# Antibody Fv variants against a Cryptosporangium DUF695 protein

The target is a DUF695 domain-containing protein from Cryptosporangium, possibly a single domain of it. The site spans helices, strands and loops, and mixes acidic side chains with aromatic and aliphatic ones.

Target sequence: MADVAEHVVVARYRLAPGPSGTATNLANVYQLEEQLASAIETAGAGEFEQPQFGRDESGENELVLSAYGPDANRLFAAMEPALRSFPARPASVLLHYGAYDDPNAAEQLVRL

Starting Fv: VH: EVTLKESGPALVKPTQTLTLTCTFSGFSVSNVQFIAGWIRQPPGKALEWLANIDGKDQKFYNPSLKNRLTISKDTSKNQVVLTMTNMDPVDTATYYCARVKQYFFDVWGQGTMVTVSS VL: DIQMTQSPSSLSASVGDRVTITCLASEDVLDLLAWYQQKPGKAPKLLIYAADILQSGVPSRFSGSGSGTDYTLTISSLQPEDFATYYCQQGLLFPWTFGGGTKVEIK

Co-folded model of the target and the binder:
């Protein structure tokens, strides 16, 4: 059966001020991107999108990482070592078991 | 080698809708790493970002122009399309499409001049 | 929105001069800053990205520096082909924004 709906894994990190608690070193963000893309490709688990910067609900800087694939559990398993090693906190991962815009898909939130 | 070319009308009347296309060569607009945007520059003035679109069809718009802009892809023609409604003489500008790489525009089209005049 | 303020708006310089152009962001842009060169009638060309990384094919006389809100483009020895308008751009938050430009003219 053709899989019309890819699952989604979305990681979010708050980028707090200060060198030890933030990803203000853009080289570390580029390294995380390379690690995630490589891990997902090696596992054959899906596709990784370029990380996005934004602001969370409280107005703090935020890094958002998204990946798509047929199985959010396999995606997350491939991503998890790199996601946990990146030091920015608080951080969370949303596993969305369906199309990005499907409000009825099951979800699981993992705190890092 | 990636190249981009804008096309569209050189002259539109106020209130009309502008449609611009950007044709990509050397890279597929369906690639998951594809990101492109539109930027405009009024004569003698600074650059203004308008919109981005990516390979998963996510779209981002300049909020100062909200509800006037629509960005889309035509994968059969390997094109990005920008539509801007309710054109006004202040929208007279050169319009560029550009490829995004790592948050910056690394390849630009030559630009197309659009004049809005009665 | 993050405002990008360039200074000076224009300058006159001679071939061989060292030229510096500054870009001030209204808030920290986390090194997500690029510099573009634009010649009359042409599209902008990326020179520097991520604050200090030279784009492939750009001469080494161009360099970028700075962090936080304050960024600088330096041309160590101005050449005839460097007379152009230069723009900075932040890529941290949408809307992505450009500076007002710095026109570099022959003295």
């Amino acid at each position: 059966m053709a899989d019309v709906a890819e699952h989604v894994v979305v990681a979010r990190y708050r980028l707090a001020p200060g060198p030890s608690g933030t990803a203000t070193n853009l080289a570390n963000v580029y390294q995380l991107e390379e690690q995630l893309a490589s891990a997902i490709e090696t596992a054959g688990a899906g596709e990784f999108e370029q990380p996005q910067f934004g602001r969370d609900e409280s107005g703090e800087n935020e890094l958002v990482l998204s990946a798509y694939g047929p199985d959010a559990n396999r995606l997350f398993a491939a991503m998890e070592p790199a996601l946990r090693s990146f030091p920015a906190r608080p951080a969370s991962v949303l596993l969305h078991y369906g199309a990005y815009d499907d409000p009825n898909a099951a979800e699981q939130l993992v705190r890092l | 080698e990636v190249t981009l070319k804008e096309s569209g009308p050189a002259l539109v009347k106020p209130t009309q809708t502008l449609t611009l296309t950007c044709t990509f060569s050397g890279f597929s607009v369906s690639n998951v790493q594809f990101i492109a945007g539109w930027i405009r520059q009024p004569p003698g003035k600074a650059l203004e970002w308008l919109a981005n679109i990516d390979g998963k069809d996510q779209k981002f718009y300049n909020p100062s122009l909200k509800n006037r802009l629509t960005i889309s892809k035509d994968t059969s023609k390997n094109q990005v399309v920008l539509t801007m409604t309710n054109m006004d003489p202040v929208d007279t500008a050169t319009y560029y499409c550009a490829r995004v790489k790592q948050y910056f525009f690394d390849v630009w089209g030559q630009g197309t001049m659009v004049t809005v005049s009665s | 929105d993050i405002q990008m303020t360039q200074s000076p708006s224009s300058l006159s310089a001679s071939v061989g001069d060292r030229v510096t152009i500054t870009c001030l962001a209204s808030e920290d842009v986390l090194d997500l800053l690029a510099w573009y060169q634009q010649k009359p009638g042409k599209a902008p060309k990326l020179l520097i990205y991520a604050a200090d990384i030279l784009q492939s094919g750009v001469p080494s006389r161009f360099s970028g520096s700075g962090s936080g809100t304050d960024y600088t483009l330096t041309i160590s020895s101005l050449q005839p082909e460097d007379f152009a308008t230069y723009y900075c751009q932040q890529g941290l938050l949408f809307p992505w924004t450009f500076g007002g430009g710095t026109k570099v003219e022959i003295k």

All structures and binding effects described here are computed predictions, not measurements. Heavy- and light-chain residues carry the prefixes H: and L: and are numbered sequentially along each chain; unprefixed residues belong to the target. Each mutant is made from and compared with the current lead, initially the starting Fv.

## 1. L:Ala50 to Val

L:Ala50, in CDR-L2, rests against Tyr30 on a target helix. The valine mutant scores far below the current lead and yields no reliable model of the complex. A branched side chain may be too bulky this close to the ring.

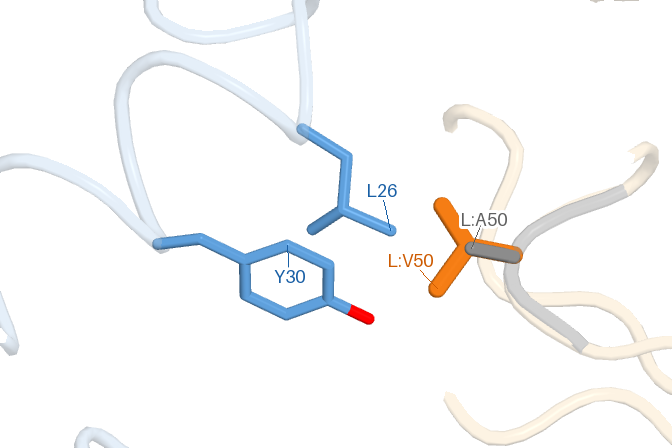
L:Ala50 to Val is overlaid on the earlier pose beside Leu26 and Tyr30, with the old side chain gray, the new one orange and target residues blue. Each close-up shows one of several predicted models, with close polar atoms joined by dashes; the discussion ignores those that don't recur across predictions.

## 2. H:Lys56 to His

In CDR-H2, H:Lys56 forms salt bridges with Glu6 and Glu47 and lies against Tyr68. Histidine scores below the current lead. Its placement is uncertain, but a shorter, mostly neutral side chain probably serves these glutamates less well.

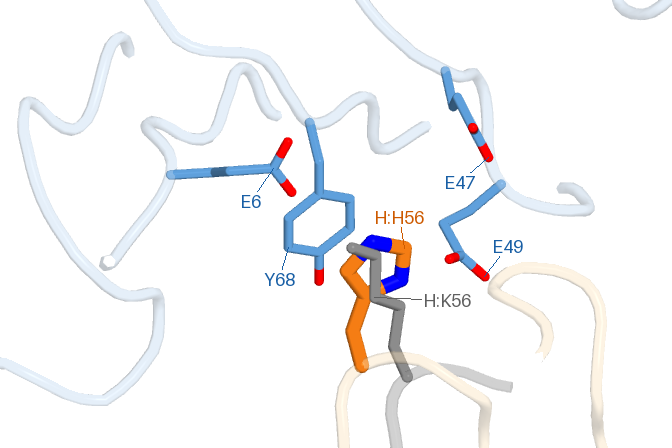
H:Lys56 to His is shown with Glu6, Glu47, Glu49 and Tyr68.

## 3. H:Asp54 to Thr

H:Asp54, in CDR-H2, holds its negative charge near Glu49. The threonine mutant scores above the current lead and replaces it. Threonine only grazes Glu49, so relief of charge repulsion is the likely benefit. Elsewhere, H:Val32 meets Glu49 and the H:Gln102 backbone hydrogen-bonds to Tyr30, while H:Lys56 loses its bridge to Glu47.

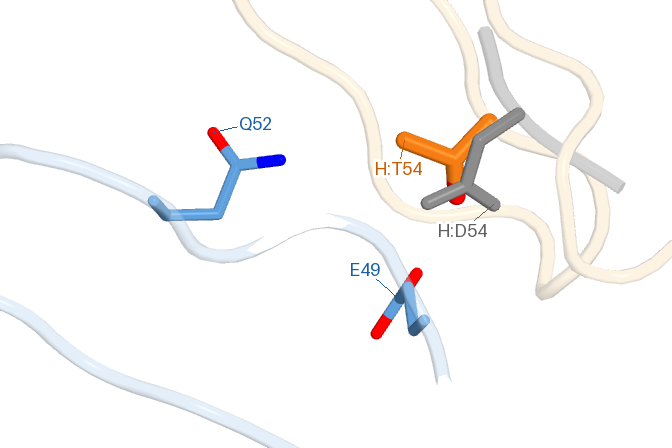
H:Asp54 to Thr is shown with Glu49 and Gln52.

## 4. L:Leu30 to Lys and L:Tyr49 to Phe

L:Leu30 in CDR-L1 lightly contacts Leu15, Thr24, Leu26 and Asn61, and framework residue L:Tyr49 brushes Tyr30. Together, the mutations score far below the current lead. Lysine hydrogen-bonds to the Ala16 backbone, phenylalanine still brushes Tyr30, and H:Gln102 loses its backbone bond to Tyr30. These modest changes neither explain the drop nor single out either mutation.

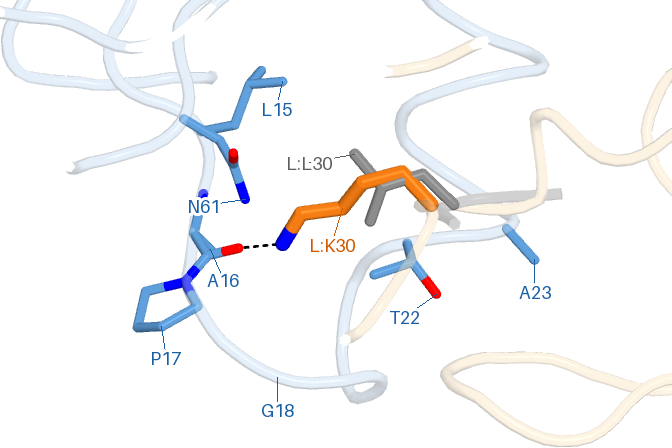
L:Leu30 to Lys is shown near Leu15, Ala16 and Asn61.

## 5. H:Ile35 to Ala

H:Ile35, in CDR-H1, sits against Gln50. With alanine, the design scores below the current lead. The position loses steady target contact and H:Tyr103 also leaves Gln50, suggesting that bulk here supports packing around that glutamine. H:Gln102 trades its backbone bond to Tyr30 for a hydrogen bond to Glu33.

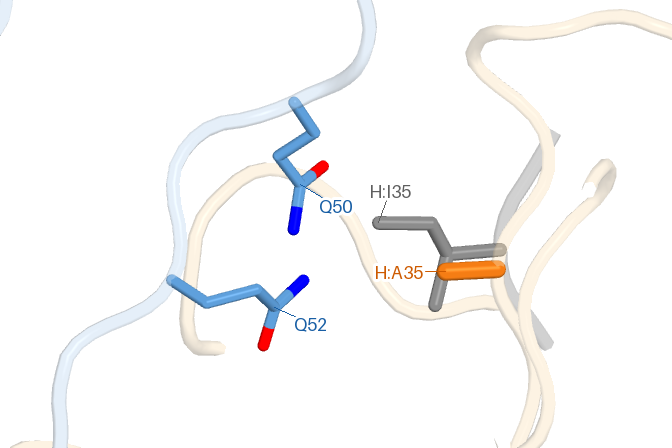
H:Ile35 to Ala is shown with Gln50 and Gln52.

## 6. L:Leu93 to Ile

L:Leu93, in CDR-L3, covers Gly54 and Arg55 on a target strand. Isoleucine scores above the current lead and is carried forward. Its partners are unchanged, but the backbones of H:Gln33 and H:Val100 now hydrogen-bond to Gln50. H:Tyr103 bonds to Glu33, giving up its Gln50 packing and its bond to the Pro51 backbone. The different branching may subtly reseat the Fv.

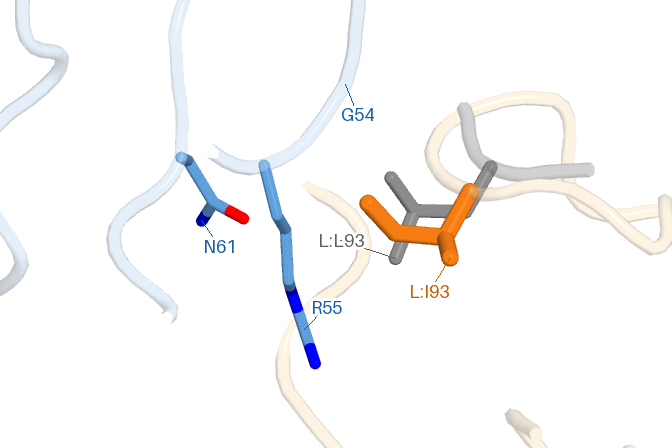
L:Leu93 to Ile is shown with Gly54, Arg55 and Asn61.

## 7. H:Gln102 to Leu

In CDR-H3, H:Gln102 leans on Tyr30, and its backbone hydrogen-bonds to Tyr30 and Gln50. Leucine scores about level with the current lead and is not retained. It contacts Tyr30 and Pro51 and keeps the Gln50 bond, but H:Tyr103 loses Tyr30, Glu33 and Pro51. The gains and losses plausibly cancel.

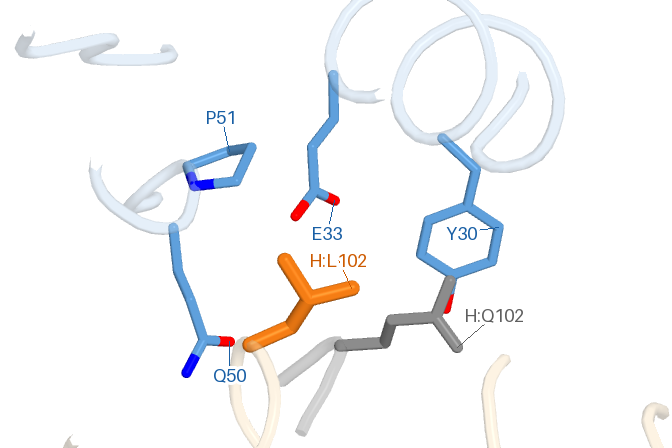
H:Gln102 to Leu is shown with Tyr30, Glu33, Gln50 and Pro51.

## 8. L:Leu30 to Arg

L:Leu30 now lies against Leu15 and Asn61. The arginine mutant scores much like the current lead, which stays. Arginine keeps Leu15 and hydrogen-bonds to Thr24, including its backbone, perhaps offsetting the lost Asn61 contact. Positive charge at this position is therefore unlikely to explain mutant 4 by itself.

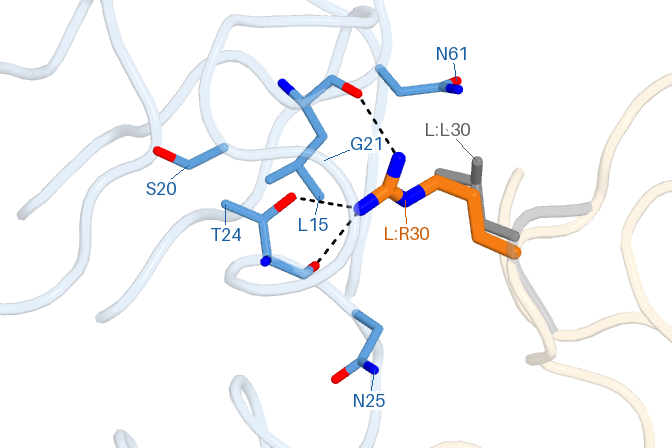
L:Leu30 to Arg is shown near Leu15, Thr24 and Asn61.

## 9. H:Gln33 to Arg and L:Tyr49 to Val

H:Gln33, in CDR-H1, hydrogen-bonds to the Phe48 backbone and, through its own backbone, to Gln50. L:Tyr49 rests on Tyr30. The double mutant scores below the current lead. Arginine only skims Ala37 and Phe48, valine has no lasting contact, and H:Val100 loses its Gln50 bond. Lost hydrogen bonding or lost aromatic packing could be responsible, despite new bonds elsewhere to Pro51 and Gln52.

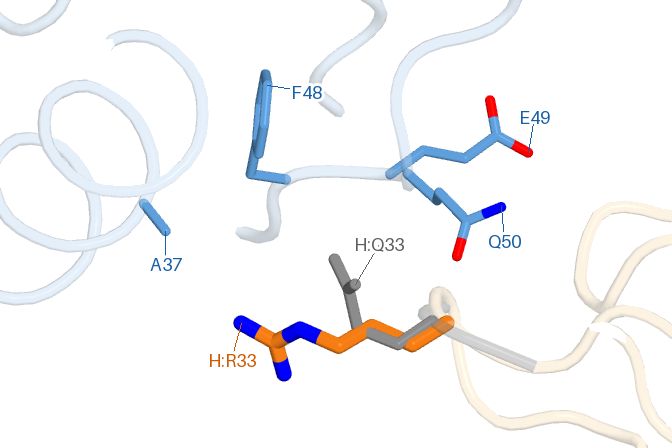
H:Gln33 to Arg is shown with Ala37, Phe48, Glu49 and Gln50.

## 10. H:Val32 to Trp and L:Ala50 to Tyr

H:Val32, in CDR-H1, fits against Glu47, Phe48 and Glu49, while L:Ala50 meets Leu26 and Tyr30. This pair of mutations scores far below the current lead, and the Fv cannot be placed with confidence. Crowding is plausible, as with valine at L:50, but the tryptophan's share is unknown.

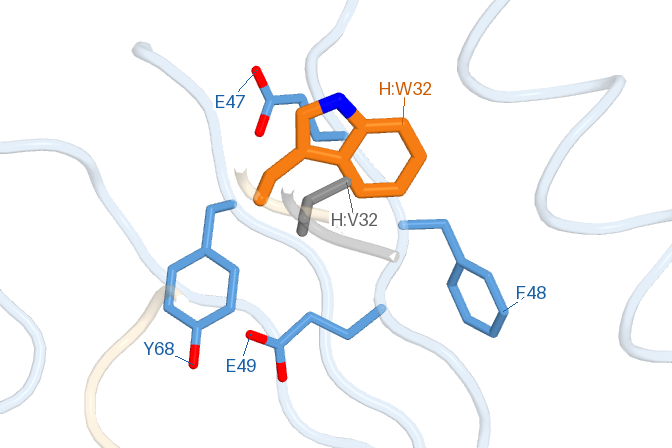
H:Val32 to Trp is shown with Glu47, Phe48, Glu49 and Tyr68.

## 11. H:Gln58 to Lys

H:Gln58, in CDR-H2, scarcely reaches Glu49. The lysine mutant scores above the current lead and takes its place. Lysine forms a salt bridge with Glu49, lies along Glu49 and Tyr100, and hydrogen-bonds to Tyr68, which H:Val32 now also contacts. A long aliphatic stem with a positive tip appears well matched to a carboxylate flanked by tyrosines.

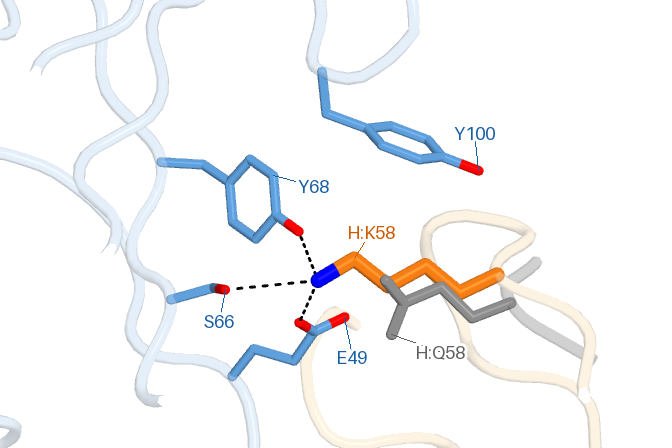
H:Gln58 to Lys is shown with Glu49, Ser66, Tyr68 and Tyr100.

## 12. L:Leu32 to Phe and L:Phe94 to Ala

L:Leu32 in CDR-L1 contacts Leu26 and Phe53, whereas L:Phe94 in CDR-L3 only grazes Gln52. The mutant scores on a par with the current lead and is set aside. The new ring also reaches Leu15 and the heavy chain gains packing on Gln50 and Gln52, but L:Leu30 loses Asn61 and L:Ile93 loses Gly54. Packing seems redistributed with little net gain.

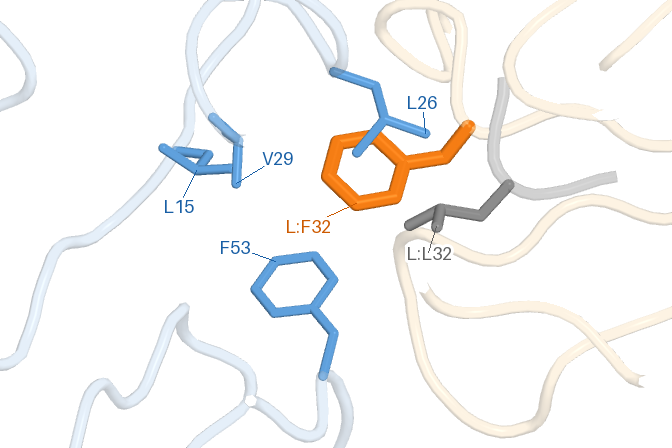
L:Leu32 to Phe is shown with Leu15, Leu26, Val29 and Phe53.

## 13. H:Phe104 to Met

H:Phe104, in CDR-H3, makes marginal contact with Tyr30. Methinine's place at this position leaves the design scoring about level with the current lead, which stands. Methionine has no steady partner on the target. Although some other contacts shift, the position appears peripheral.

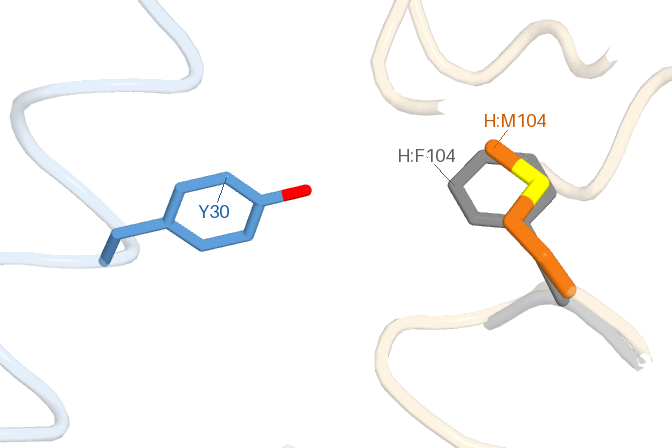
H:Phe104 to Met is shown with Tyr30.

## 14. H:Tyr103 to Leu and L:Phe94 to Ser

H:Tyr103, in CDR-H3, touches Tyr30, Pro51 and Phe53 and hydrogen-bonds to Glu33; L:Phe94 brushes Gln52. The mutant roughly ties with the current lead, and neither mutation is kept. Leucine retains only Phe53, serine makes no stable contact, and L:Leu92 gains Asn61. Neither aromatic ring seems essential.

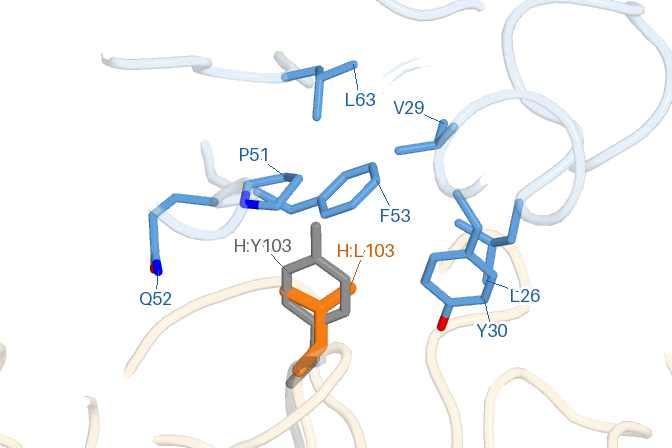
H:Tyr103 to Leu is shown near Tyr30, Pro51 and Phe53.

## 15. H:Lys56 to Tyr and H:Lys58 to Val

H:Lys56 pairs with Glu6 and H:Lys58 with Glu49. Both contact Tyr68, and H:Lys58 also lies against Tyr100. The mutant scores far below the current lead. Tyrosine hydrogen-bonds to Glu6 and still meets Tyr68, valine keeps only Tyr100, and H:Val32 loses Phe48, Glu49 and Tyr68. Neutral hydrogen bonds, including a new one from H:Thr54 to Glu49, apparently cannot replace the salt bridges, though the mutations' separate effects are unresolved.

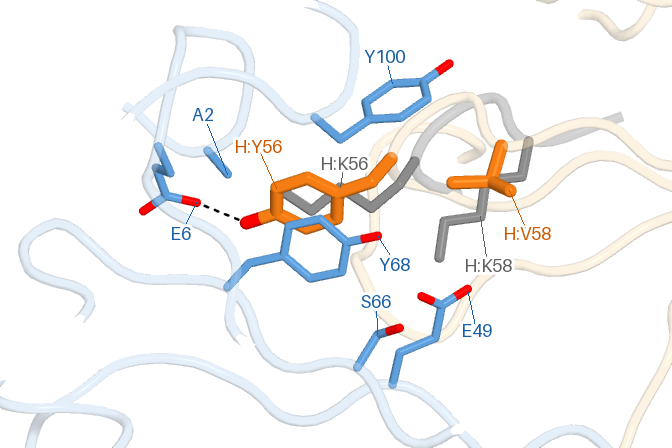
H:Lys56 to Tyr and H:Lys58 to Val are shown near Glu6, Glu49, Tyr68 and Tyr100.

## 16. L:Ile93 to Asp

L:Ile93 lies over Gly54 and Arg55. Aspartate scores about the same as the current lead, so isoleucine stays. The aspartate loses Gly54 but remains against Arg55 and forms a salt bridge with it, while packing is added elsewhere on Gln50, Gln52 and Asn61. The cost of stripping water from a carboxylate may offset these gains.

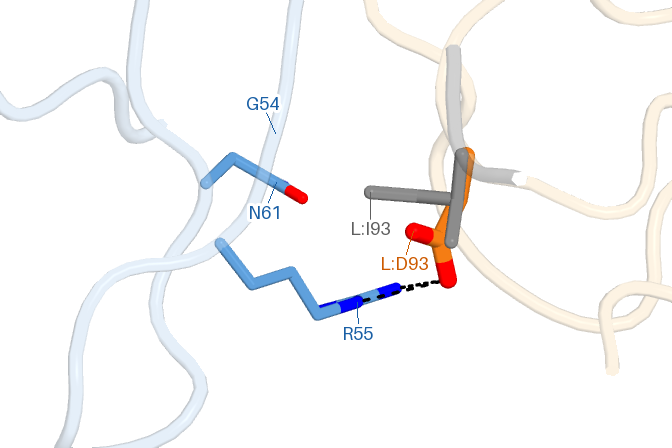
L:Ile93 to Asp is shown with Gly54, Arg55 and Asn61.

## 17. H:Tyr103 to Gly

This mutation removes the side chain that contacts Tyr30, Glu33, Pro51 and Phe53. The mutant scores roughly level with the current lead and is not adopted. Glycine makes no persistent contact, while H:Gln102 takes up a hydrogen bond to Glu33. Either that bond compensates, or the tyrosine contributes less than its contacts suggest.

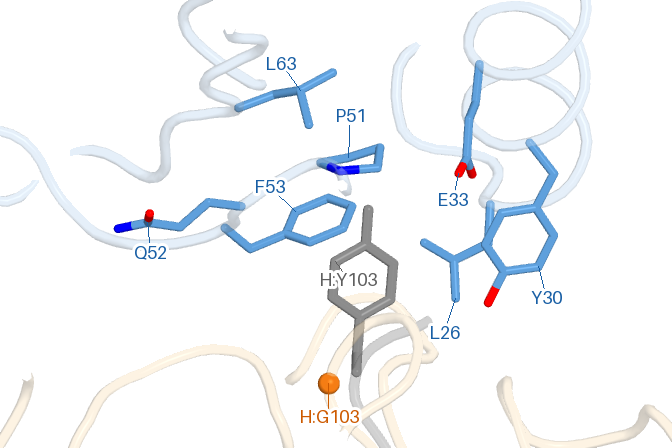
H:Tyr103 to Gly is shown near Tyr30, Glu33, Pro51 and Phe53.

## 18. H:Gln102 to Lys and H:Tyr103 to Gln

H:Gln102 rests on Tyr30 and bonds through its backbone to Gln50, while H:Tyr103 contacts Tyr30, Glu33, Pro51 and Phe53. The double mutant scores above the current lead, and both mutations are kept. Lysine preserves the Tyr30 and Gln50 contacts and adds a salt bridge to Glu33; glutamine retains only Phe53. The new charge pair is a plausible cause, but neither mutation is tested alone.

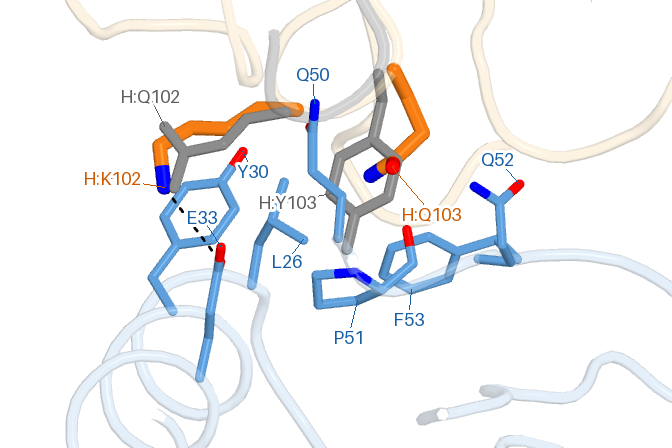
H:Gln102 to Lys and H:Tyr103 to Gln are shown near Tyr30, Glu33, Gln50 and Phe53.

## The final design

Mutant 18 is the best of the series, scoring far above the starting Fv with a confidently predicted interface. It carries H:Asp54 to Thr, H:Gln58 to Lys, H:Gln102 to Lys, H:Tyr103 to Gln and L:Leu93 to Ile.

Final Fv: VH: EVTLKESGPALVKPTQTLTLTCTFSGFSVSNVQFIAGWIRQPPGKALEWLANITGKDKKFYNPSLKNRLTISKDTSKNQVVLTMTNMDPVDTATYYCARVKKQFFDVWGQGTMVTVSS VL: DIQMTQSPSSLSASVGDRVTITCLASEDVLDLLAWYQQKPGKAPKLLIYAADILQSGVPSRFSGSGSGTDYTLTISSLQPEDFATYYCQQGLIFPWTFGGGTKVEIK

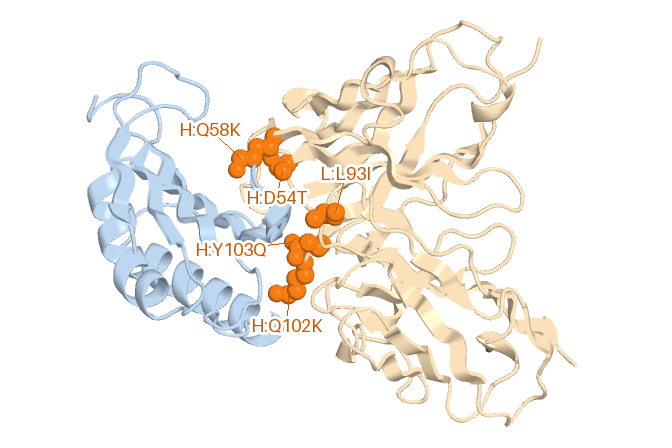
The final complex is shown with the target pale blue, the binder pale orange and side chains that differ from the start as orange spheres.

## What this target wants from a binder

The predictions favor long, positive heavy-chain side chains facing the target's glutamates: H:Lys56 at Glu6, H:Lys58 at Glu49 and, assessed only together with H:Gln103, H:Lys102 at Glu33. They also favor neutral threonine over aspartate at H:54, beside Glu49.

The loop from Glu47 to Gln50 is held in the model by aliphatic packing from H:Val32 and H:Ile35, and by hydrogen bonds from H:Gln33 and the CDR-H3 backbone. On the light chain, the predictions favor a small residue at L:50, against Leu26 and Tyr30, and isoleucine over leucine at L:93, where aspartate does about as well as isoleucine. L:Leu32 and L:Leu92 cover Phe53 and L:Glu27 pairs with Arg55, although the last two binder positions are never varied.

H:103 and H:104 appear tolerant, as does L:94 within double mutants, and added contacts do not always raise predicted binding strength. The changes to avoid are removing the CDR-H2 lysines, placing an acid beside Glu49, trimming H:Ile35 and enlarging L:Ala50. Replacing L:Tyr49, or introducing H:Trp32, H:Arg33 or L:Lys30, also warrants caution, although that evidence comes only from paired mutations.